User: The target is a Bacteroidales 4Fe-4S ferredoxin iron-sulfur binding domain-containing protein: MSKDNDNYKGISRRDALKRMGLFIAGTATLSIPPALISCNKEKKKRIILYFTATGNSLYIARQLADENTELLSIPQMVKQNRHDFEADEIGIIYPIYGHMPPNMVRNFIKQARIKADYKFAVLTYGMLDFNAAELWNRISQKAGTKFDYINTLVMVDNWLPNFDMNEQMKMDKHIPEQVEKIKADLLKQRK

The starting design is a 63-residue minibinder: PSIDEKLYYYLRVIDIDPEDIEAIEKALDLVSKLLKERPGNERLQDIYQSLSDIYDYVKDKRQ

A model of the two together, with the target as the first chain:
Amino acid sequence: MSKDNDNYKGISRRDALKRMGLFIAGTATLSIPPALISCNKEKKKRIILYFTATGNSLYIARQLADENTELLSIPQMVKQNRHDFEADEIGIIYPIYGHMPPNMVRNFIKQARIKADYKFAVLTYGMLDFNAAELWNRISQKAGTKFDYINTLVMVDNWLPNFDMNEQMKMDKHIPEQVEKIKADLLKQRK
Amino acid sequence: PSIDEKLYYYLRVIDIDPEDIEAIEKALDLVSKLLKERPGNERLQDIYQSLSDIYDYVKDKRQ
């Protein structure tokens, strides 16, 4: 959008954005940020597209985001009829449903035009990821997008707050270790 | 069952069928009630945002 008023339709500018810790929501205005990068060039702009019902994939997306990352909700992108995305790196994060992507994600990737030098996917699951990464690789390539990195991440019981159990984050699927491994992989642009 | 337990039930239903609009509506109502009790709970805020995004899509699709 040219910049006058995309704030009318884009991502919600309400208190939720302030509370998410991603300030300046109307903004992929990630002006020139400092280097996270060892290569000393321009800072890499990243878009993370996410889908989640229970919040697990959004939590992971937030853990992977830095000041140069724009988090975009796939349901919102579909609602806005937005299919073109361009950044230095583009990731997609969603939960595995029976080895498959959610229907909305599968339909989204068929219409998406993703331009990035590095494309990654992180698939969350509760019990078993079996061949979901391989299936995503096939589905996305058939749709015209090749992902350079596809990994899975186990989450416990979808860690729902209704049990008032911050203890579920301590239960041990080693979520912080998995997150740090993925961060390291992304930093190296592992394939 | 408590509001927390009801929310958990509907989140599981939605996890299996994220286009179940009635379950989404129930979950949104429950999350809204919990957010009145715990307005700074970031997890409930994330759930509310995520369900709202899905709800907007599913509602539009059914037209």

What is the site like?

Reply: It spans the target's T52–G55 loop, loops bearing Y97 and F163, and helical surfaces around R62 and P75. Every structure and binding effect here is computed, not measured.

User: The starting design is our first parent, with no reliable pose to show contacts. Following E5→F in its helix 1, plus L51→Q and I54→T in helix 3, how does binding compare?

Reply: It is predicted to be worse. The pose remains uncertain, so contacts offer no explanation.

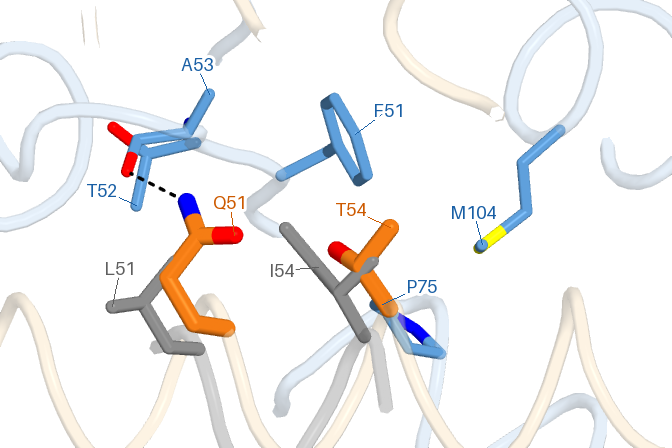
Binder I54→T and L51→Q, with old side chains gray and new ones orange, near target F51, A53 and P75 in blue. Only one of the repeated predictions is pictured each time, with dashes for its possible hydrogen bonds; the text counts only contacts that most of the models share.

User: How would E5→Q and D15→E in helix 1, with D53→E in helix 3, change engagement?

Reply: Predicted engagement strengthens, making this the parent. A pose emerges: E15 hydrogen-bonds to the target's A53–T54 backbone and T54 side chain, E53 bonds to target Y50, S73 and Q76, and Q5 grazes target P161. The longer glutamates may reach better, though no mutation is isolated.

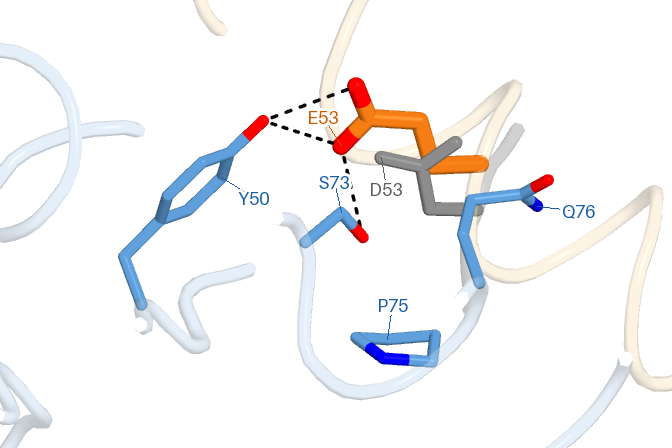
D53→E near target Y50, S73 and Q76.

User: Helix 1's R12 only brushes target T54. True or false: R12→W would boost affinity.

Reply: False; predicted affinity drops. W12 finds no stable partner, and contacts elsewhere with target P161, N162 and F163 disappear, suggesting the bulky ring disturbs the binder's seating.

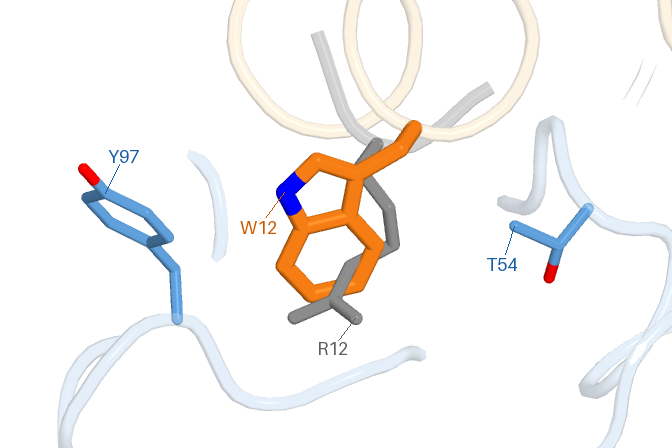
R12→W near target T54 and Y97.

User: I54 rests against target F51, A53 and P75. If the binder carried I54→A, would binding get stronger?

Reply: No, it is expected to weaken, and the pose becomes uncertain. Alanine is probably too small to cover this hydrophobic patch.

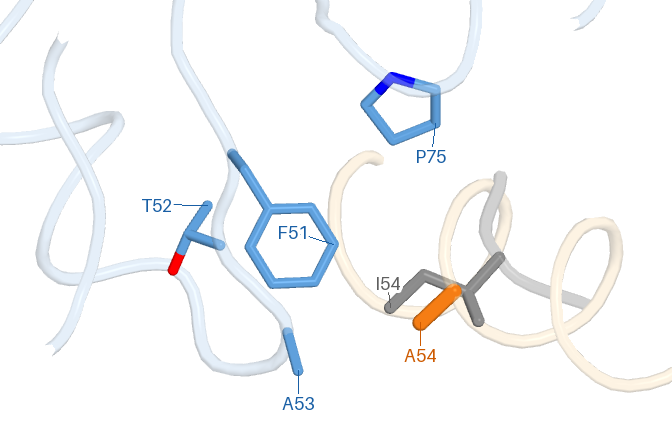
I54→A near target F51, A53 and P75.

User: E15 holds the target's A53–T54 backbone, neighbouring I16 touches target Y97, and helix 3's R43 bonds to target T54 and N56. Following E15→D, I16→R and R43→H, how does binding compare?

Reply: Modelled binding is worse than the parent's, with no dependable pose. Shortening positions 15 and 43 may break their hydrogen bonds, but the effects cannot be separated.

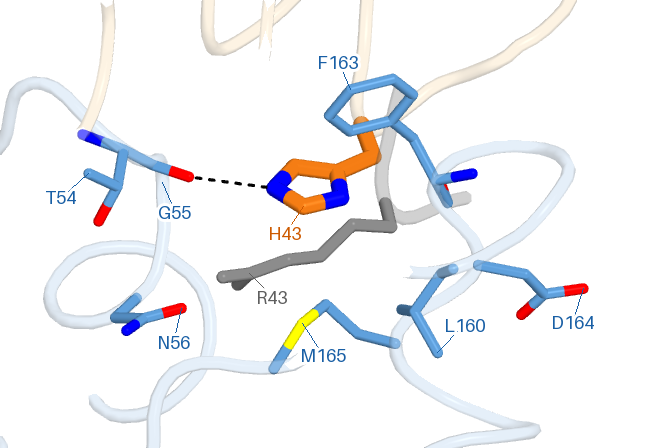
R43→H near target T54, N56 and M165.

User: How would I16→M alone, at that contact with target Y97, change engagement?

Reply: Predicted engagement strengthens greatly, and this becomes the parent. M16 still touches Y97, while E15 gains contact with target F51 and a hydrogen bond to T52, although some contacts elsewhere go. Flexible, unbranched methionine may let its neighbour settle into the loop.

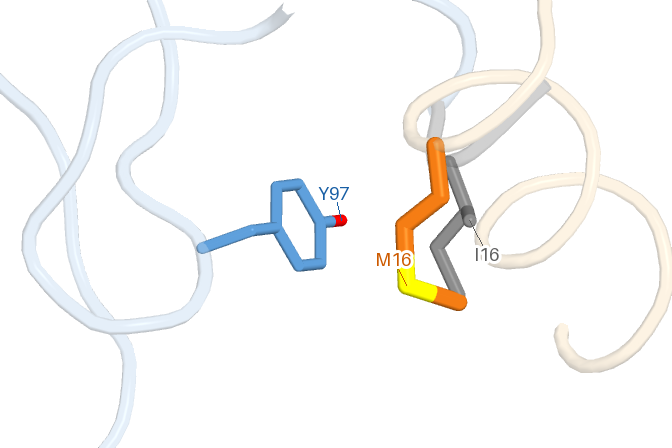
I16→M beside target Y97.

User: Helix 3's I47 lies against target T54 and F163. True or false: I47→L would boost affinity.

Reply: False; computed affinity falls sharply, and no clear pose remains. Both residues are hydrophobic and equal in size, so isoleucine's shape probably matters.

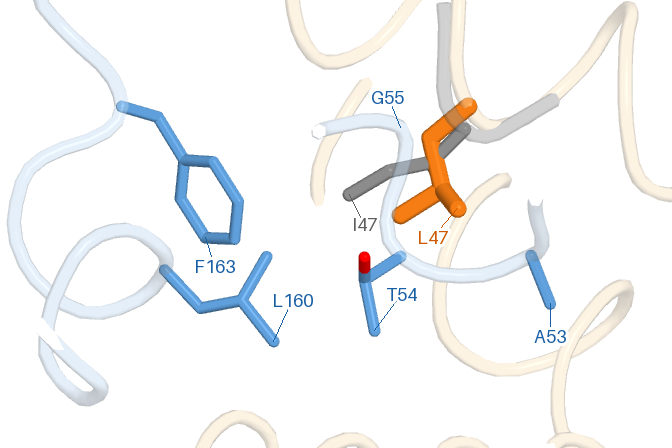
I47→L, overlaid on the parent's pose, near target T54 and F163.

User: E15 bonds to target T52, A53, T54 and Y97. Loop residue P18 touches target F51 and M104, and helix 3's Y57 meets target P75, V78, K79 and M104. With E15→M, P18→K and Y57→L, would binding get stronger?

Reply: No, it is predicted to weaken greatly. The pose shifts: M15 touches only target Y97, K18 meets target Y97, P102 and N103, and L57 keeps tyrosine's partners. Losing glutamate's hydrogen bonds is a plausible cause.

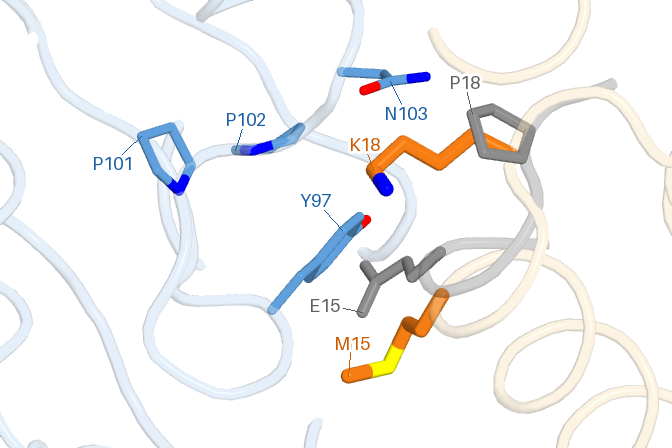
E15→M and P18→K near target Y97, P102 and N103, with the parent overlaid on the new pose.

User: Helix 1's D4 touches target F163, and helix 3's D60 touches target K79. Following D4→E and D60→M, plus E15→D at the loop-binding position, how does the binder compare?

Reply: It binds far worse in the predictions. E4 and M60 keep those partners, but D15 bonds only to target A53 and Y97. Aspartate preserves the charge yet may lack the reach.

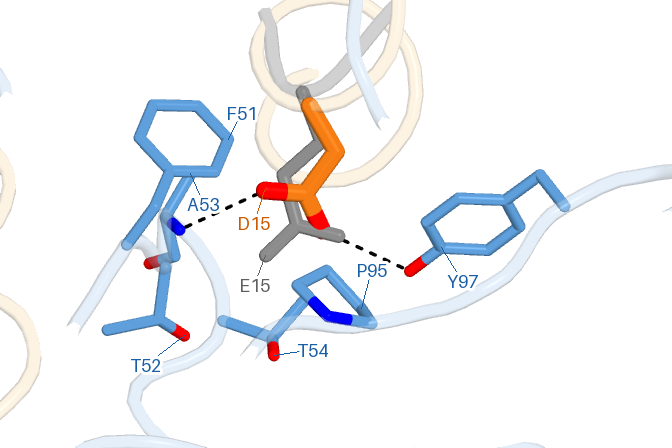
E15→D near target T52, A53, T54 and Y97.

User: Loop residue R38 grazes target F163, while I47 and I54 cover the target's F163 and F51 patches. How would R38→K, I47→L and I54→Q change engagement?

Reply: Modelled engagement weakens severely, leaving no trustworthy pose. I47→L does that alone, so this round says little about the other mutations.

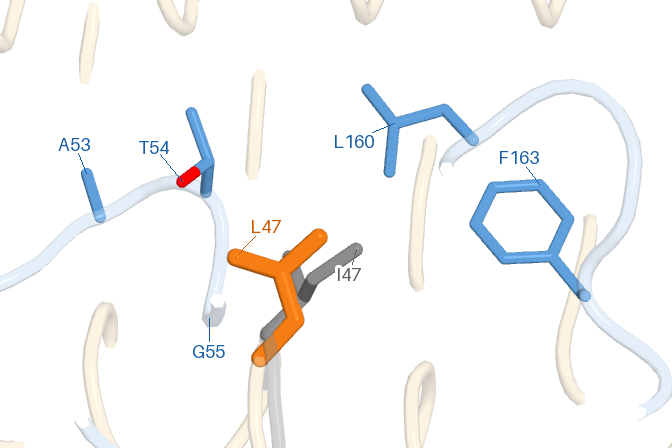
I47→L, superimposed on the parent's pose, near target T54, L160 and F163.

User: In helix 3, D46 touches target L58 and forms a salt bridge with R62, while E53 bonds to target Y50, S73 and Q76. True or false: D46→L and E53→D, with E15→N facing the target loop, would boost affinity.

Reply: False; predicted affinity drops steeply. N15 retains only target Y97, L46 touches target L58, Y59 and R62 without the salt bridge, and D53 keeps its partners. Removing either charge, at 15 or 46, could be responsible.

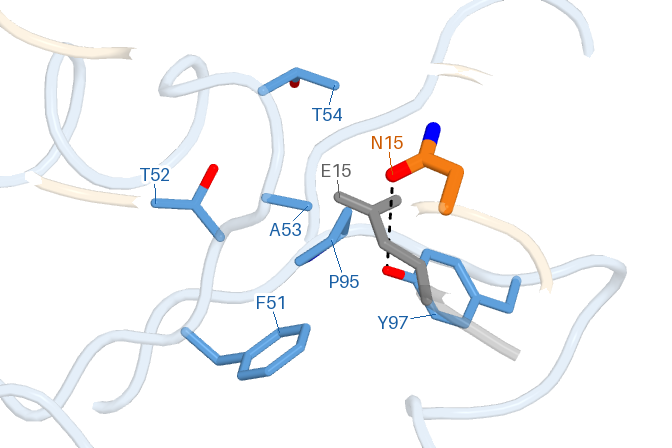
E15→N near target T52, T54 and Y97.

User: If the binder carried just D4→E, beside target F163, would binding get stronger?

Reply: No, predicted binding stays about the same, so the parent stands. E4 still touches F163. This suggests that E15→D or D60→M causes the loss in the earlier combination.

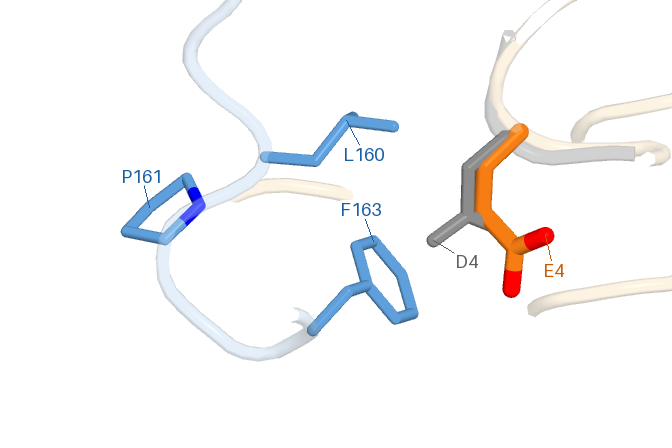
D4→E near target L160, P161 and F163.

User: Following R38→Y, where arginine only skims target F163, how does binding compare?

Reply: It is computed to be comparable, and the parent is kept. Y38 makes no lasting target contact, consistent with a peripheral position.

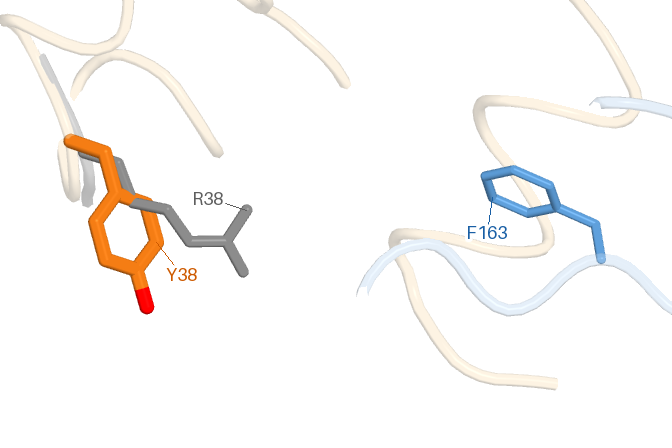
R38→Y near target F163.

User: R43 hydrogen-bonds to the target's T54 backbone and N56, and leans on F163. How would R43→F change engagement?

Reply: Predicted engagement weakens greatly, and the pose is unresolved. Phenylalanine's ring cannot donate arginine's hydrogen bonds, which likely help position helix 3.

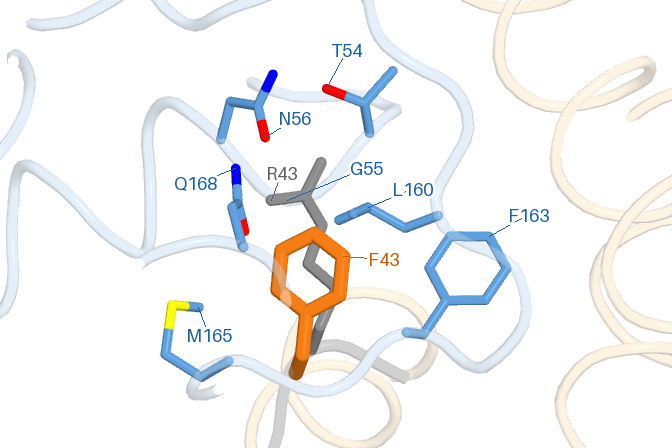
R43→F near target T54, N56 and F163.

User: True or false: R43→M, D46→I and E53→S, replacing polar partners of target N56, R62 and S73 respectively, would boost affinity.

Reply: False; modelled affinity is much lower. M43 touches target G55 and W159 without hydrogen bonding, I46 trades the salt bridge for packing around target L58 and Y59, and S53 loses target Y50. The added hydrophobic contact apparently cannot repay the combined polar losses.

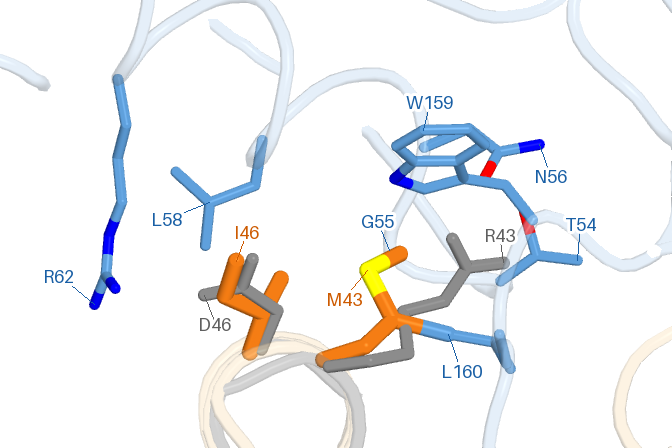
R43→M and D46→I near target N56, R62 and W159, with the parent overlaid on the new pose.

User: E15 and R43 both bond to target T54, while L51 hardly reaches target A53. With E15→L, R43→K and L51→F, would binding get stronger?

Reply: No, it is expected to be far weaker, without a settled pose. Lost hydrogen bonds or crowding by phenylalanine could each contribute.

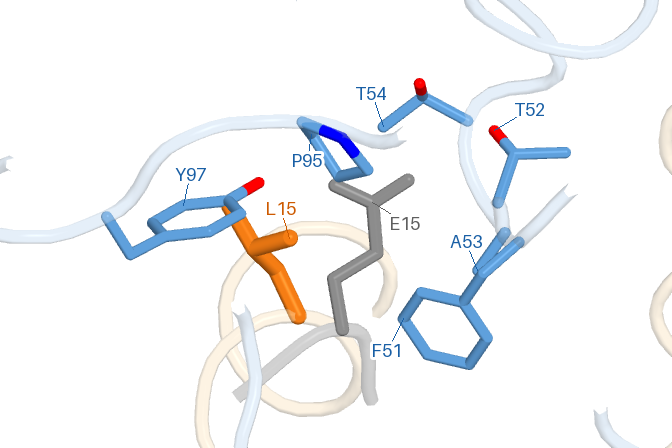
E15→L, overlaid on the parent's pose, near target T52, T54 and Y97.

User: Y57 covers target P75, V78, K79 and M104. Following Y57→V, how does the binder compare?

Reply: It is predicted to bind far better and becomes the parent. V57 keeps the same partners. Elsewhere, P18 gains target P102, helix 2's L34 reaches target F163, and N41 bonds to the target's N162 backbone, though hydrogen bonds to target Y50 and R62 go. Compact valine may let the whole binder sit more snugly.

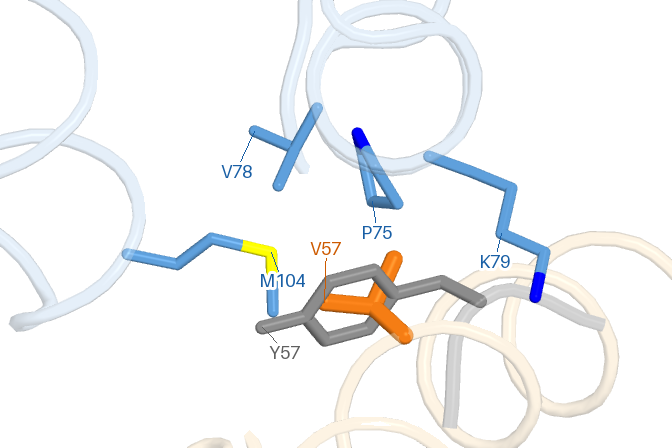
Y57→V near target P75, V78, K79 and M104.

User: E15 still bonds to target T52, A53, T54 and Y97. How would E15→L alone change engagement?

Reply: Computed engagement weakens greatly. L15 merely touches target P95 and Y97, and several contacts elsewhere vanish. This isolates position 15 and supports the inference that the loop's backbone amides and hydroxyls need a hydrogen-bond acceptor within reach.

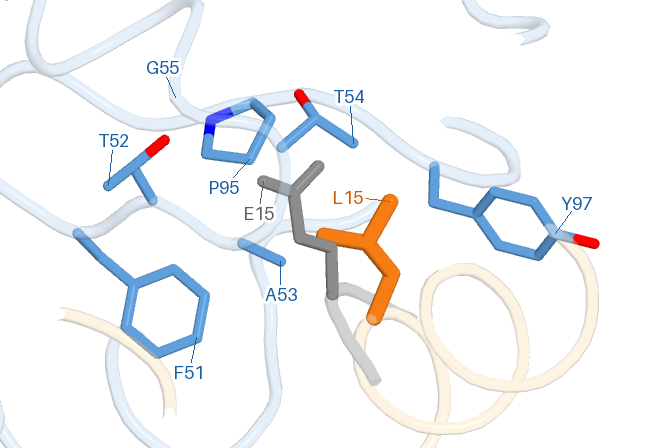
E15→L near target T52, T54, P95 and Y97.

User: Which design is best overall?

Reply: The one carrying E5→Q, D15→E, I16→M, D53→E and Y57→V, predicted to bind far better than the start: PSIDQKLYYYLRVIEMDPEDIEAIEKALDLVSKLLKERPGNERLQDIYQSLSEIYDVVKDKRQ

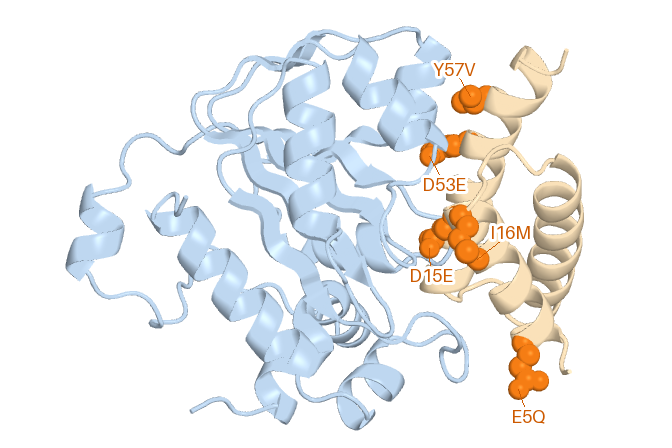
The final complex, with the target pale blue, the binder pale orange and side chains that differ from the start as orange spheres.

User: What does this target want from a binder?

Reply: The predictions favor polar anchors around target T52–N56: glutamate at binder position 15 and arginine at 43. Around them, they favor well-fitted hydrophobic side chains: isoleucine at 47 against target T54 and F163, isoleucine at 54 against F51 and P75, methionine at 16 against Y97, and valine at 57 against V78 and M104.

Binder D46 and E53 supply polar contacts with target R62 and S73, though neither is tested alone. Binder Y8 lines the target's D157–F163 loop but is never varied. Positions 4 and 38 tolerate the single mutations tried.

The predictions argue against shortening or neutralizing E15, making R43 hydrophobic, changing I47's branching, shrinking I54, or placing tryptophan at 12.